The surface this nanobody covers is made of a short stretch of helix, the edge of a strand and the loops around them, with hydrophobic side chains lying among charged ones. It belongs to the DAC domain of DisA, the DNA integrity scanning protein of Mycobacterium tuberculosis.

Target sequence: RPTLREAVARLAPGTGLRDGLERILRGRTGALIVLGHDENVEAICDGGFSLDVRYAATRLRELCKMDGAVVLSTDGSRIVRANVQLVPDPSIPTDESGTRHRSAERAAIQTGYPVISVSHSMNIVTVYVRGERHVLTDS

Starting nanobody: EVQLVESGGGLVQPGGSLTLSCAASGFTFTDYIMAWYRQAPGKKRELVAFIASGGGPFYMDSVKGRFTISRDNAKNSVYLQMNSLRAEDTAVYYCAAESKATKKTSWGQGTLVTVSS

Modelled complex:
Amino acid sequence: RPTLREAVARLAPGTGLRDGLERILRGRTGALIVLGHDENVEAICDGGFSLDVRYAATRLRELCKMDGAVVLSTDGSRIVRANVQLVPDPSIPTDESGTRHRSAERAAIQTGYPVISVSHSMNIVTVYVRGERHVLTDS
Amino acid sequence: EVQLVESGGGLVQPGGSLTLSCAASGFTFTDYIMAWYRQAPGKKRELVAFIASGGGPFYMDSVKGRFTISRDNAKNSVYLQMNSLRAEDTAVYYCAAESKATKKTSWGQGTLVTVSS
Repeated sequence: RPTLREAVARLAPGTGLRDGLERILRGRTGALIVLGHDENVEAICDGGFSLDVRYAATRLRELCKMDGAVVLSTDGSRIVRANVQLVPDPSIPTDESGTRHRSAERAAIQTGYPVISVSHSMNIVTVYVRGERHVLTDS
Repeated sequence: EVQLVESGGGLVQPGGSLTLSCAASGFTFTDYIMAWYRQAPGKKRELVAFIASGGGPFYMDSVKGRFTISRDNAKNSVYLQMNSLRAEDTAVYYCAAESKATKKTSWGQGTLVTVSS
């Protein structure tokens, strides 16, 4: 399972994921993105779409305009879910105050995969990994 | 009660074009994401394209560049323009409506598209 440092490295400038996040920030939309997919991730997904398309930053931005979460394959090459409601275990403790951030932190703890939350009101990207978090600012 | 009625299916030659229509009733149309699915014989039903009321369209890789989904919120209708049709596009095509609130999907009865020489 990735560490916070490893997860943040996947967002390095020049990566396709960083480009997607920058497009989301410029569009002033929120986002909730799970960076991995297995049966544990599926267990917390409710509704939405099942898809299997090659990752592109423009596709990520378009899908994040809908409510809910987007799920990438574990290697990040495919988008596999969109518009899903994340329903992590509500007993998992979180200090976050917003619904999106609380869901992201709990999902990251429960699944062990990195989860990215984008706040449209603050233009801030937060990465959650196993109870740790890192705030990214505009690059 | 959600009701979806597809029309426009038929027999068409490879390389041809066809337009599917779906008339919707029984719900507030703009509260739903509209989609087209298809099911070929012996295969699982698969997503083709979708369009939210305030968002742009989205296409699966197999149809991107050949198919266009659109919706007319004033007429409670969704359309699928299919160009450059191939034999593998042969399927029953279903209109679907996903509630934004519950994320549950309602289905039409389907319209058959056959692409054959």

All structures and outcomes here are computed, not measured, and may be mistaken. Residues are numbered sequentially along each chain, without an antibody scheme. Every replacement is in the binder, and each candidate is compared with the reference, the best design so far.

Q: We begin with glutamine in place of Phe58, a CDR2 residue resting on the target's Leu51, Val53, Arg59 and Leu63. Is predicted binding stronger or weaker?

A: Much weaker. No reliable binding arrangement emerges, probably because a flexible, polar amide cannot match the phenyl ring's fit in this largely hydrophobic patch.

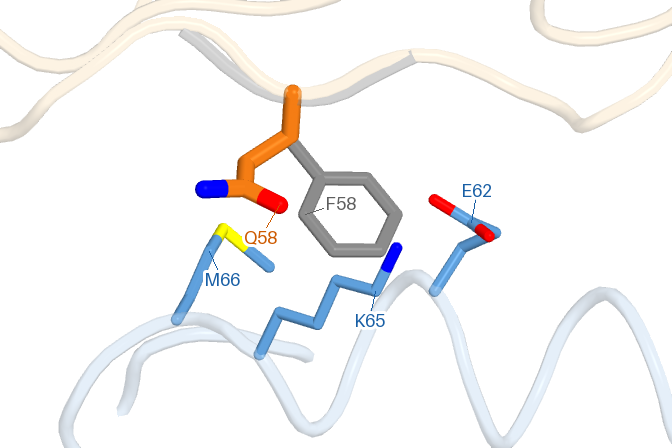
Glutamine (orange) in place of Phe58 (gray), with the old binder overlaid on the new pose and target Glu62, Lys65 and Met66 in blue. Throughout, dashed lines are the polar contacts of just the one model drawn; the discussion ignores those that don't recur across predictions.

Q: Ala52, in CDR2, has no steady partner. Does methionine in its place reduce the modelled hold on the target?

A: No, the hold becomes far firmer, and this candidate is our new reference. Met52 reaches the target's Met66, which likely rewards a side chain longer than alanine, although binder Glu98 loses its hydrogen bond to the backbone of target Gly48.

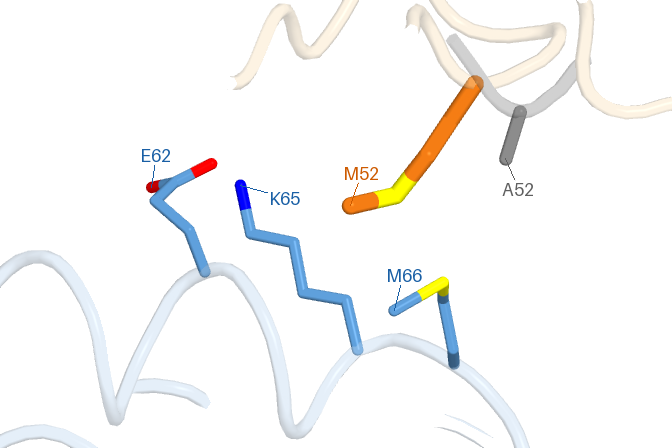
Methionine in place of Ala52, with target Glu62, Lys65 and Met66.

Q: Lys103, in CDR3, leans on the target's Asn83. Should we expect better or worse binding with histidine in its place?

A: Worse, most likely. Histidine adds contacts with target Asp67 and Gln85 and a hydrogen bond to the Asn83 backbone, but binder Asp61 loses a salt bridge to target Arg78. Lysine's flexibility and charge may suit this site better than a ring.

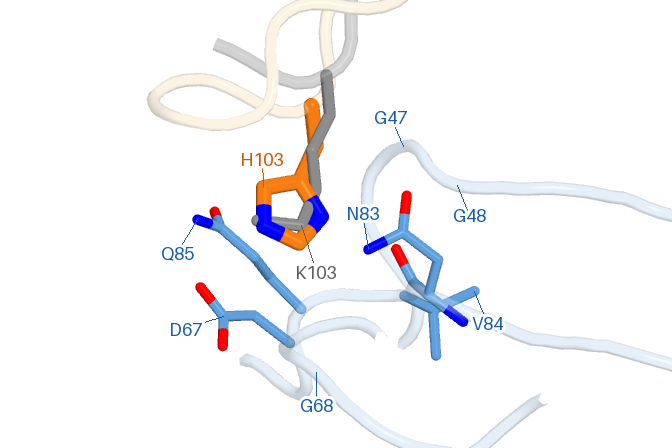
Histidine in place of Lys103, with target Asp67, Asn83 and Gln85.

Q: Take asparagine in place of Phe58, whose ring now meets target Val53, Arg59 and Leu63. Is the effect on computed affinity enhancing, neutral or detrimental?

A: Strongly detrimental. The binder cannot be placed with confidence, and a small polar group presumably leaves the patch poorly covered.

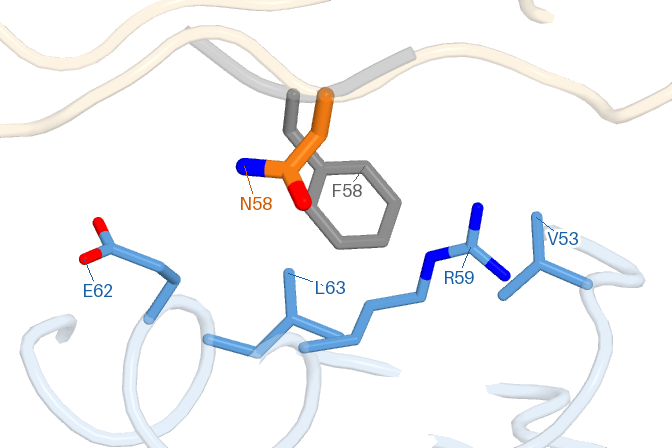
Asparagine in place of Phe58, with target Val53, Arg59, Glu62 and Leu63.

Q: Now put isoleucine in place of Phe50, arginine in place of Phe58 and asparagine in place of Lys103. On the target, Phe50 touches Phe49, Leu63 and Met66; Phe58 touches Val53, Arg59 and Leu63; and Lys103 touches Asn83. Which word fits the predicted binding, stronger or weaker?

A: Weaker, by far. No convincing complex forms in the model. Losing two aromatic rings is a plausible cause, but we cannot apportion blame among the three replacements.

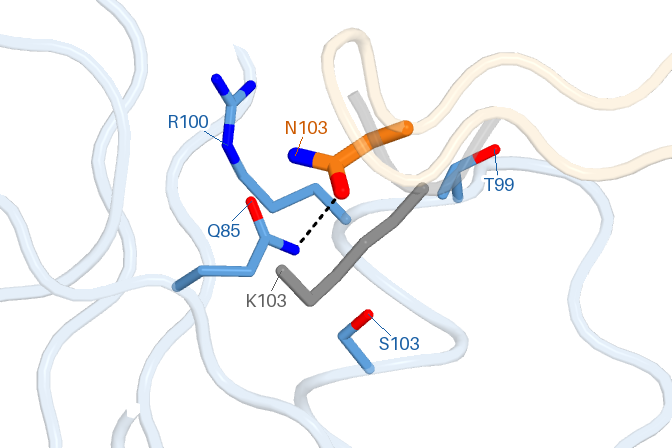
Asparagine in place of Lys103, with the old binder overlaid on the new pose and target Gln85, Thr99, Arg100 and Ser103.

Q: Ile33, in CDR1, lies against target Phe49 and Met66. Does threonine in its place loosen the predicted hold?

A: Yes, greatly. Threonine keeps Phe49 but loses Met66, and the binder shifts, taking its Phe58 off target Val53 and Arg59. Isoleucine's hydrophobic bulk seems to help seat the whole interface.

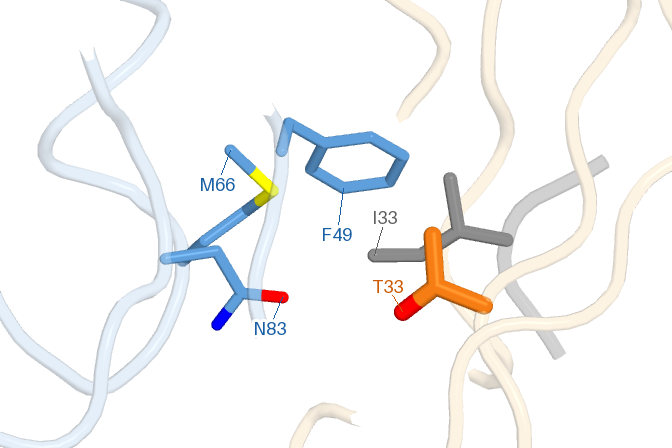
Threonine in place of Ile33, with target Phe49, Met66 and Asn83.

Q: With valine in place of Ile33, beside the same two target residues, does modelled binding get worse or better?

A: Worse, most likely. Valine also misses Met66, and new hydrogen bonds from CDR3 to the backbone of target Gly48 do not compensate. It costs less than the similarly sized threonine, suggesting that both reach and nonpolar character matter.

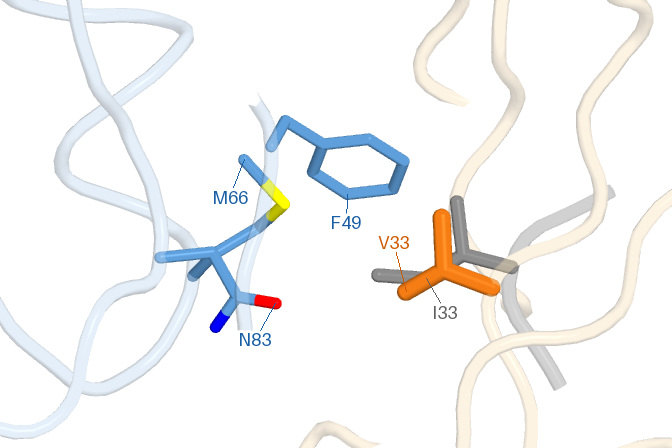
Valine in place of Ile33, with target Phe49, Met66 and Asn83.

Q: Gly54, in CDR2, makes no lasting contact. How would you classify the effect of aspartate in its place on predicted affinity?

A: Enhancing, so Asp54 joins the reference. It has no steady partner either, though binder Lys103 gains contacts with target Gly47 and Val84 and a backbone hydrogen bond with Gly48. The local contacts do not explain the gain.

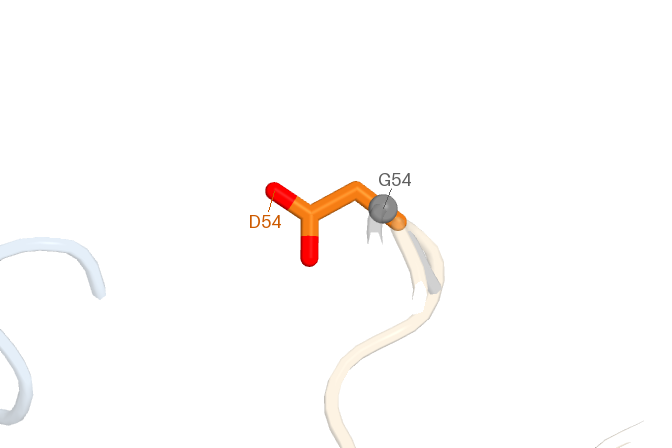
Aspartate in place of Gly54, with no target residue near enough to draw.

Q: Next comes histidine in place of Glu98, a CDR3 residue touching target Phe49. Is computed binding stronger or weaker?

A: Weaker. Histidine keeps Phe49, touches Gly48 and hydrogen-bonds to Asn83. The cost may lie elsewhere, since binder Leu47 leaves target Phe49 and binder Asp61 loses its bridge to target Arg78.

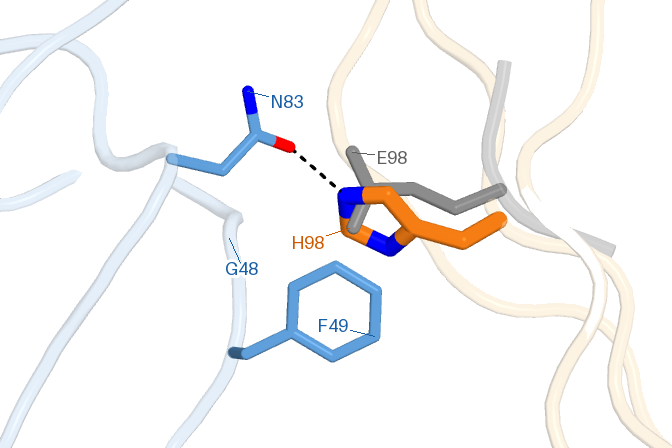
Histidine in place of Glu98, with target Gly48, Phe49 and Asn83.

Q: Consider tryptophan in place of Ala35, tyrosine in place of Met52 and aspartate in place of Phe58. Ala35, in CDR1, grazes target Phe49, Met52 meets target Met66, and Phe58 covers its usual patch. Is the modelled hold reduced?

A: Yes, severely, and no dependable pose remains. Crowding by the larger rings or a charge on the hydrophobic patch could be responsible, but this candidate cannot separate them.

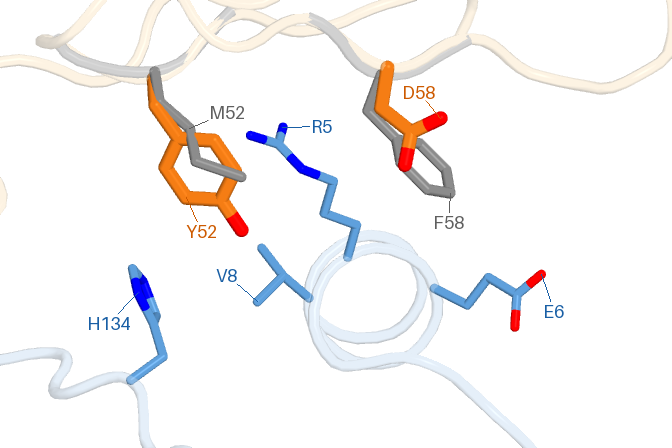
Aspartate in place of Phe58 and tyrosine in place of Met52, with the old binder overlaid on the new pose and target Arg5, Glu6, Val8 and His134.

Q: Tyr59, in CDR2, only brushes target Val53. Is binding expected to get worse or better with phenylalanine in its place?

A: Most likely neither, and the reference keeps tyrosine. Phenylalanine skims target Val53 and Arg59, while binder Lys103 loses touch with target Gln85. The hydroxyl apparently contributes little.

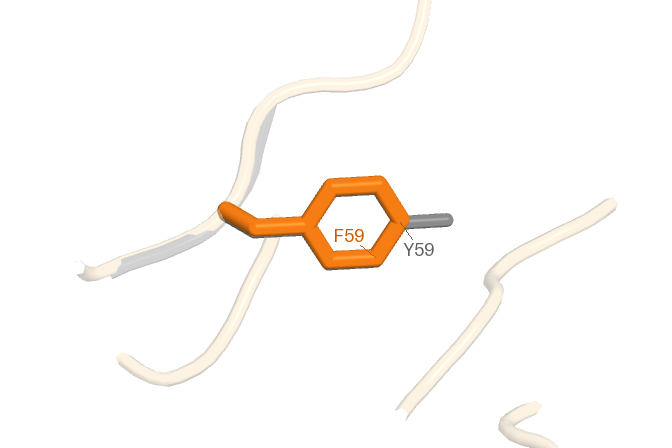
Phenylalanine in place of Tyr59, with no target residue near enough to draw.

Q: Try the reverse exchange next door: tyrosine in place of Phe58, over target Val53, Arg59 and Leu63. Is that enhancing, neutral or detrimental for predicted affinity?

A: Strongly detrimental. The binder's placement becomes uncertain even though the ring is retained. Perhaps the patch offers the hydroxyl neither room nor a partner.

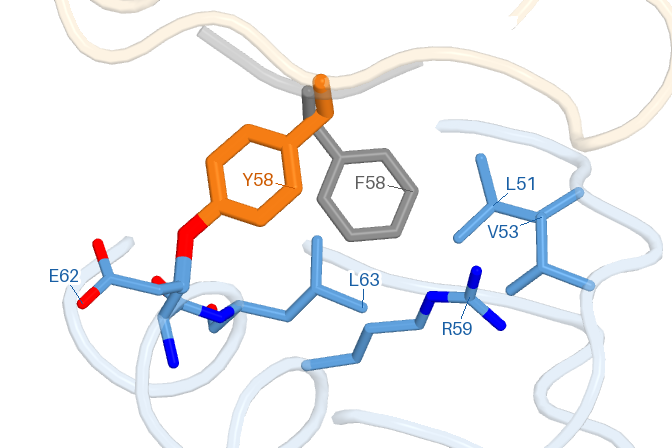
Tyrosine in place of Phe58, with target Leu51, Val53, Arg59, Glu62 and Leu63.

Q: And with valine in place of Phe58, on that same patch, is modelled binding stronger or weaker?

A: Far weaker, again without a trustworthy pose. Hydrophobicity alone seems insufficient, as a short, branched side chain cannot span what a flat ring does.

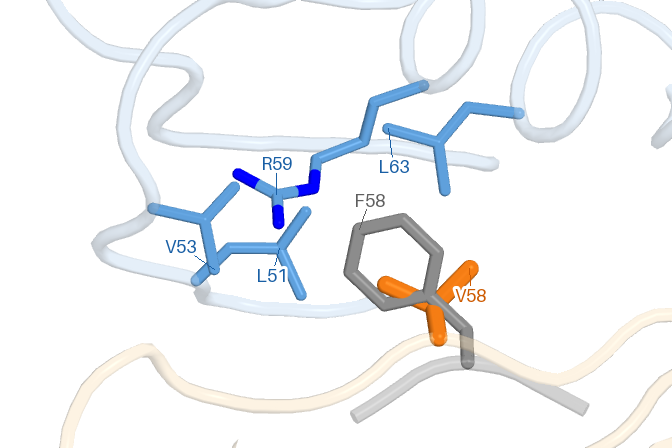
Valine in place of Phe58, with target Leu51, Val53, Arg59 and Leu63.

Q: Lys103 now touches target Gly47, Asp67, Asn83, Val84 and Gln85, and its backbone hydrogen-bonds to that of Gly48. Does phenylalanine in its place reduce the computed hold?

A: Yes, sharply. The ring gains Gly68 but gives up Gly47 and the backbone bond, and binder Asp61 again parts from target Arg78. A slender, positive side chain probably fits better beside the acidic Asp67.

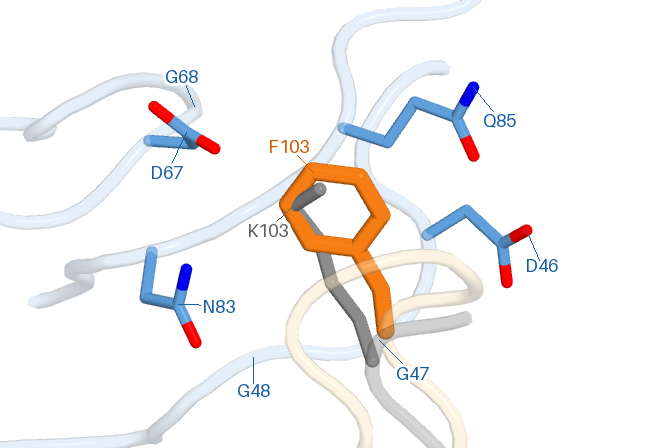
Phenylalanine in place of Lys103, with target Gly47, Gly48, Asp67, Gly68 and Asn83.

Q: Suppose we have serine in place of Gly56, asparagine in place of Glu98 and asparagine in place of Thr105. Of the old residues, only Glu98 has a steady contact, with target Phe49. Does predicted binding get worse or better?

A: Better, most likely, and all three enter the reference. Ser56 hydrogen-bonds to target Lys65, which also forms a salt bridge with binder Asp54. Asn98 keeps Phe49 and hydrogen-bonds to target Asn83, while Asn105 grazes Phe49. The added polar links may explain the gain, though no single replacement can claim it.

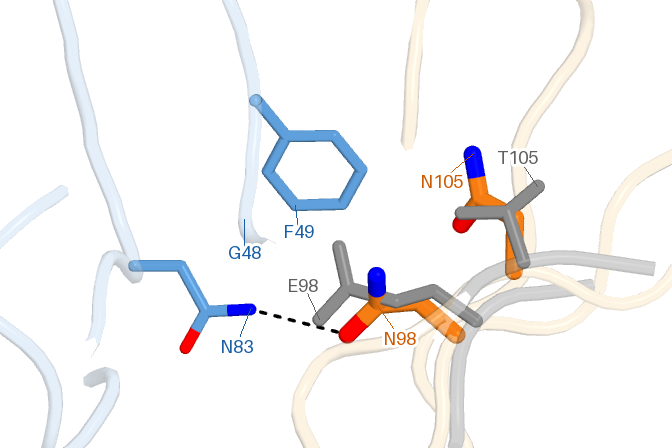
Asparagines in place of Glu98 and Thr105, with target Gly48, Phe49 and Asn83.

Q: Met52 now rests on target Lys65 and Met66. How would you classify asparagine in its place, in terms of computed affinity?

A: About neutral, so methionine stays. Asparagine only brushes Met66, and binder Asp54 and Ser56 lose their links to Lys65. A new hydrogen bond from binder Lys103 to the backbone of target Asp67 may offset those losses.

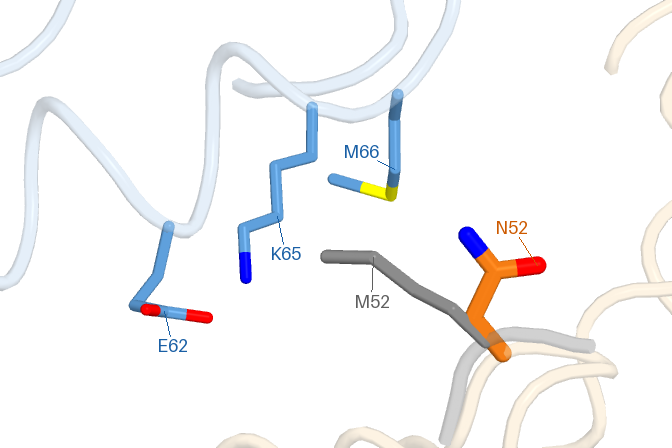
Asparagine in place of Met52, with target Glu62, Lys65 and Met66.

Q: Take proline in place of Met52, arginine in place of Lys103 and threonine in place of Asn105. Met52 touches target Lys65 and Met66, Lys103 has added a salt bridge with target Asp67 to its contacts, and Asn105 skims target Phe49. Is predicted binding stronger or weaker?

A: Weaker. Pro52 and Thr105 find no steady partners. Arginine hydrogen-bonds to target Asn83, Gln85 and the Asp67 backbone, but lacks the salt bridge and the Gly48 bond, and binder Lys104 loses target Asp46 and Gly47. Any of the three replacements could contribute.

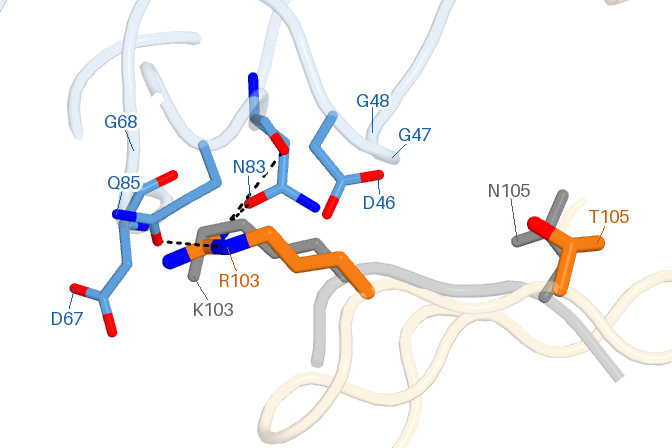
Arginine in place of Lys103 and threonine in place of Asn105, with target Asp46, Gly48, Asp67, Asn83 and Gln85.

The best design overall therefore carries Met52, Asp54, Ser56, Asn98 and Asn105. It is predicted to bind far better than the starting nanobody, with a confidently modelled interface.

Final sequence: EVQLVESGGGLVQPGGSLTLSCAASGFTFTDYIMAWYRQAPGKKRELVAFIMSDGSPFYMDSVKGRFTISRDNAKNSVYLQMNSLRAEDTAVYYCAANSKATKKNSWGQGTLVTVSS

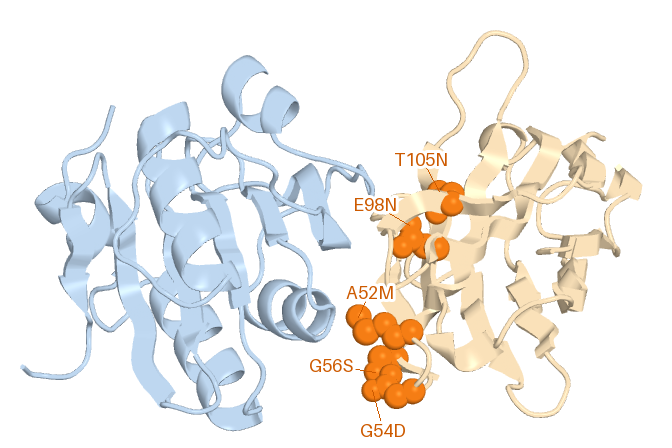
The final complex, with the target pale blue, the binder pale orange and the side chains that differ from the start as orange spheres.

So what does this target want? The predictions favor a closely fitted hydrophobic center. Binder Phe58 covers target Leu51, Val53, Arg59 and Leu63, and no alternative tried there is tolerated, even tyrosine. Binder Ile33 spans target Phe49 and Met66, as does Phe50, which is never tested alone. At binder position 52, methionine does far better than alanine, and asparagine serves about as well as methionine in a later reference.

Around that center, the predictions favor matched polar partners. Binder Lys103 and Lys104 pair with target Asp67 and Asp46, binder Asp54 and Ser56 meet target Lys65, and binder Asn98 meets target Asn83, although Ser56 and Asn98 are supported only as part of a group and Lys104 is never varied. They argue against replacing Phe58, shortening Ile33, or putting rings at 98 or 103, where new local contacts come with losses elsewhere in the interface.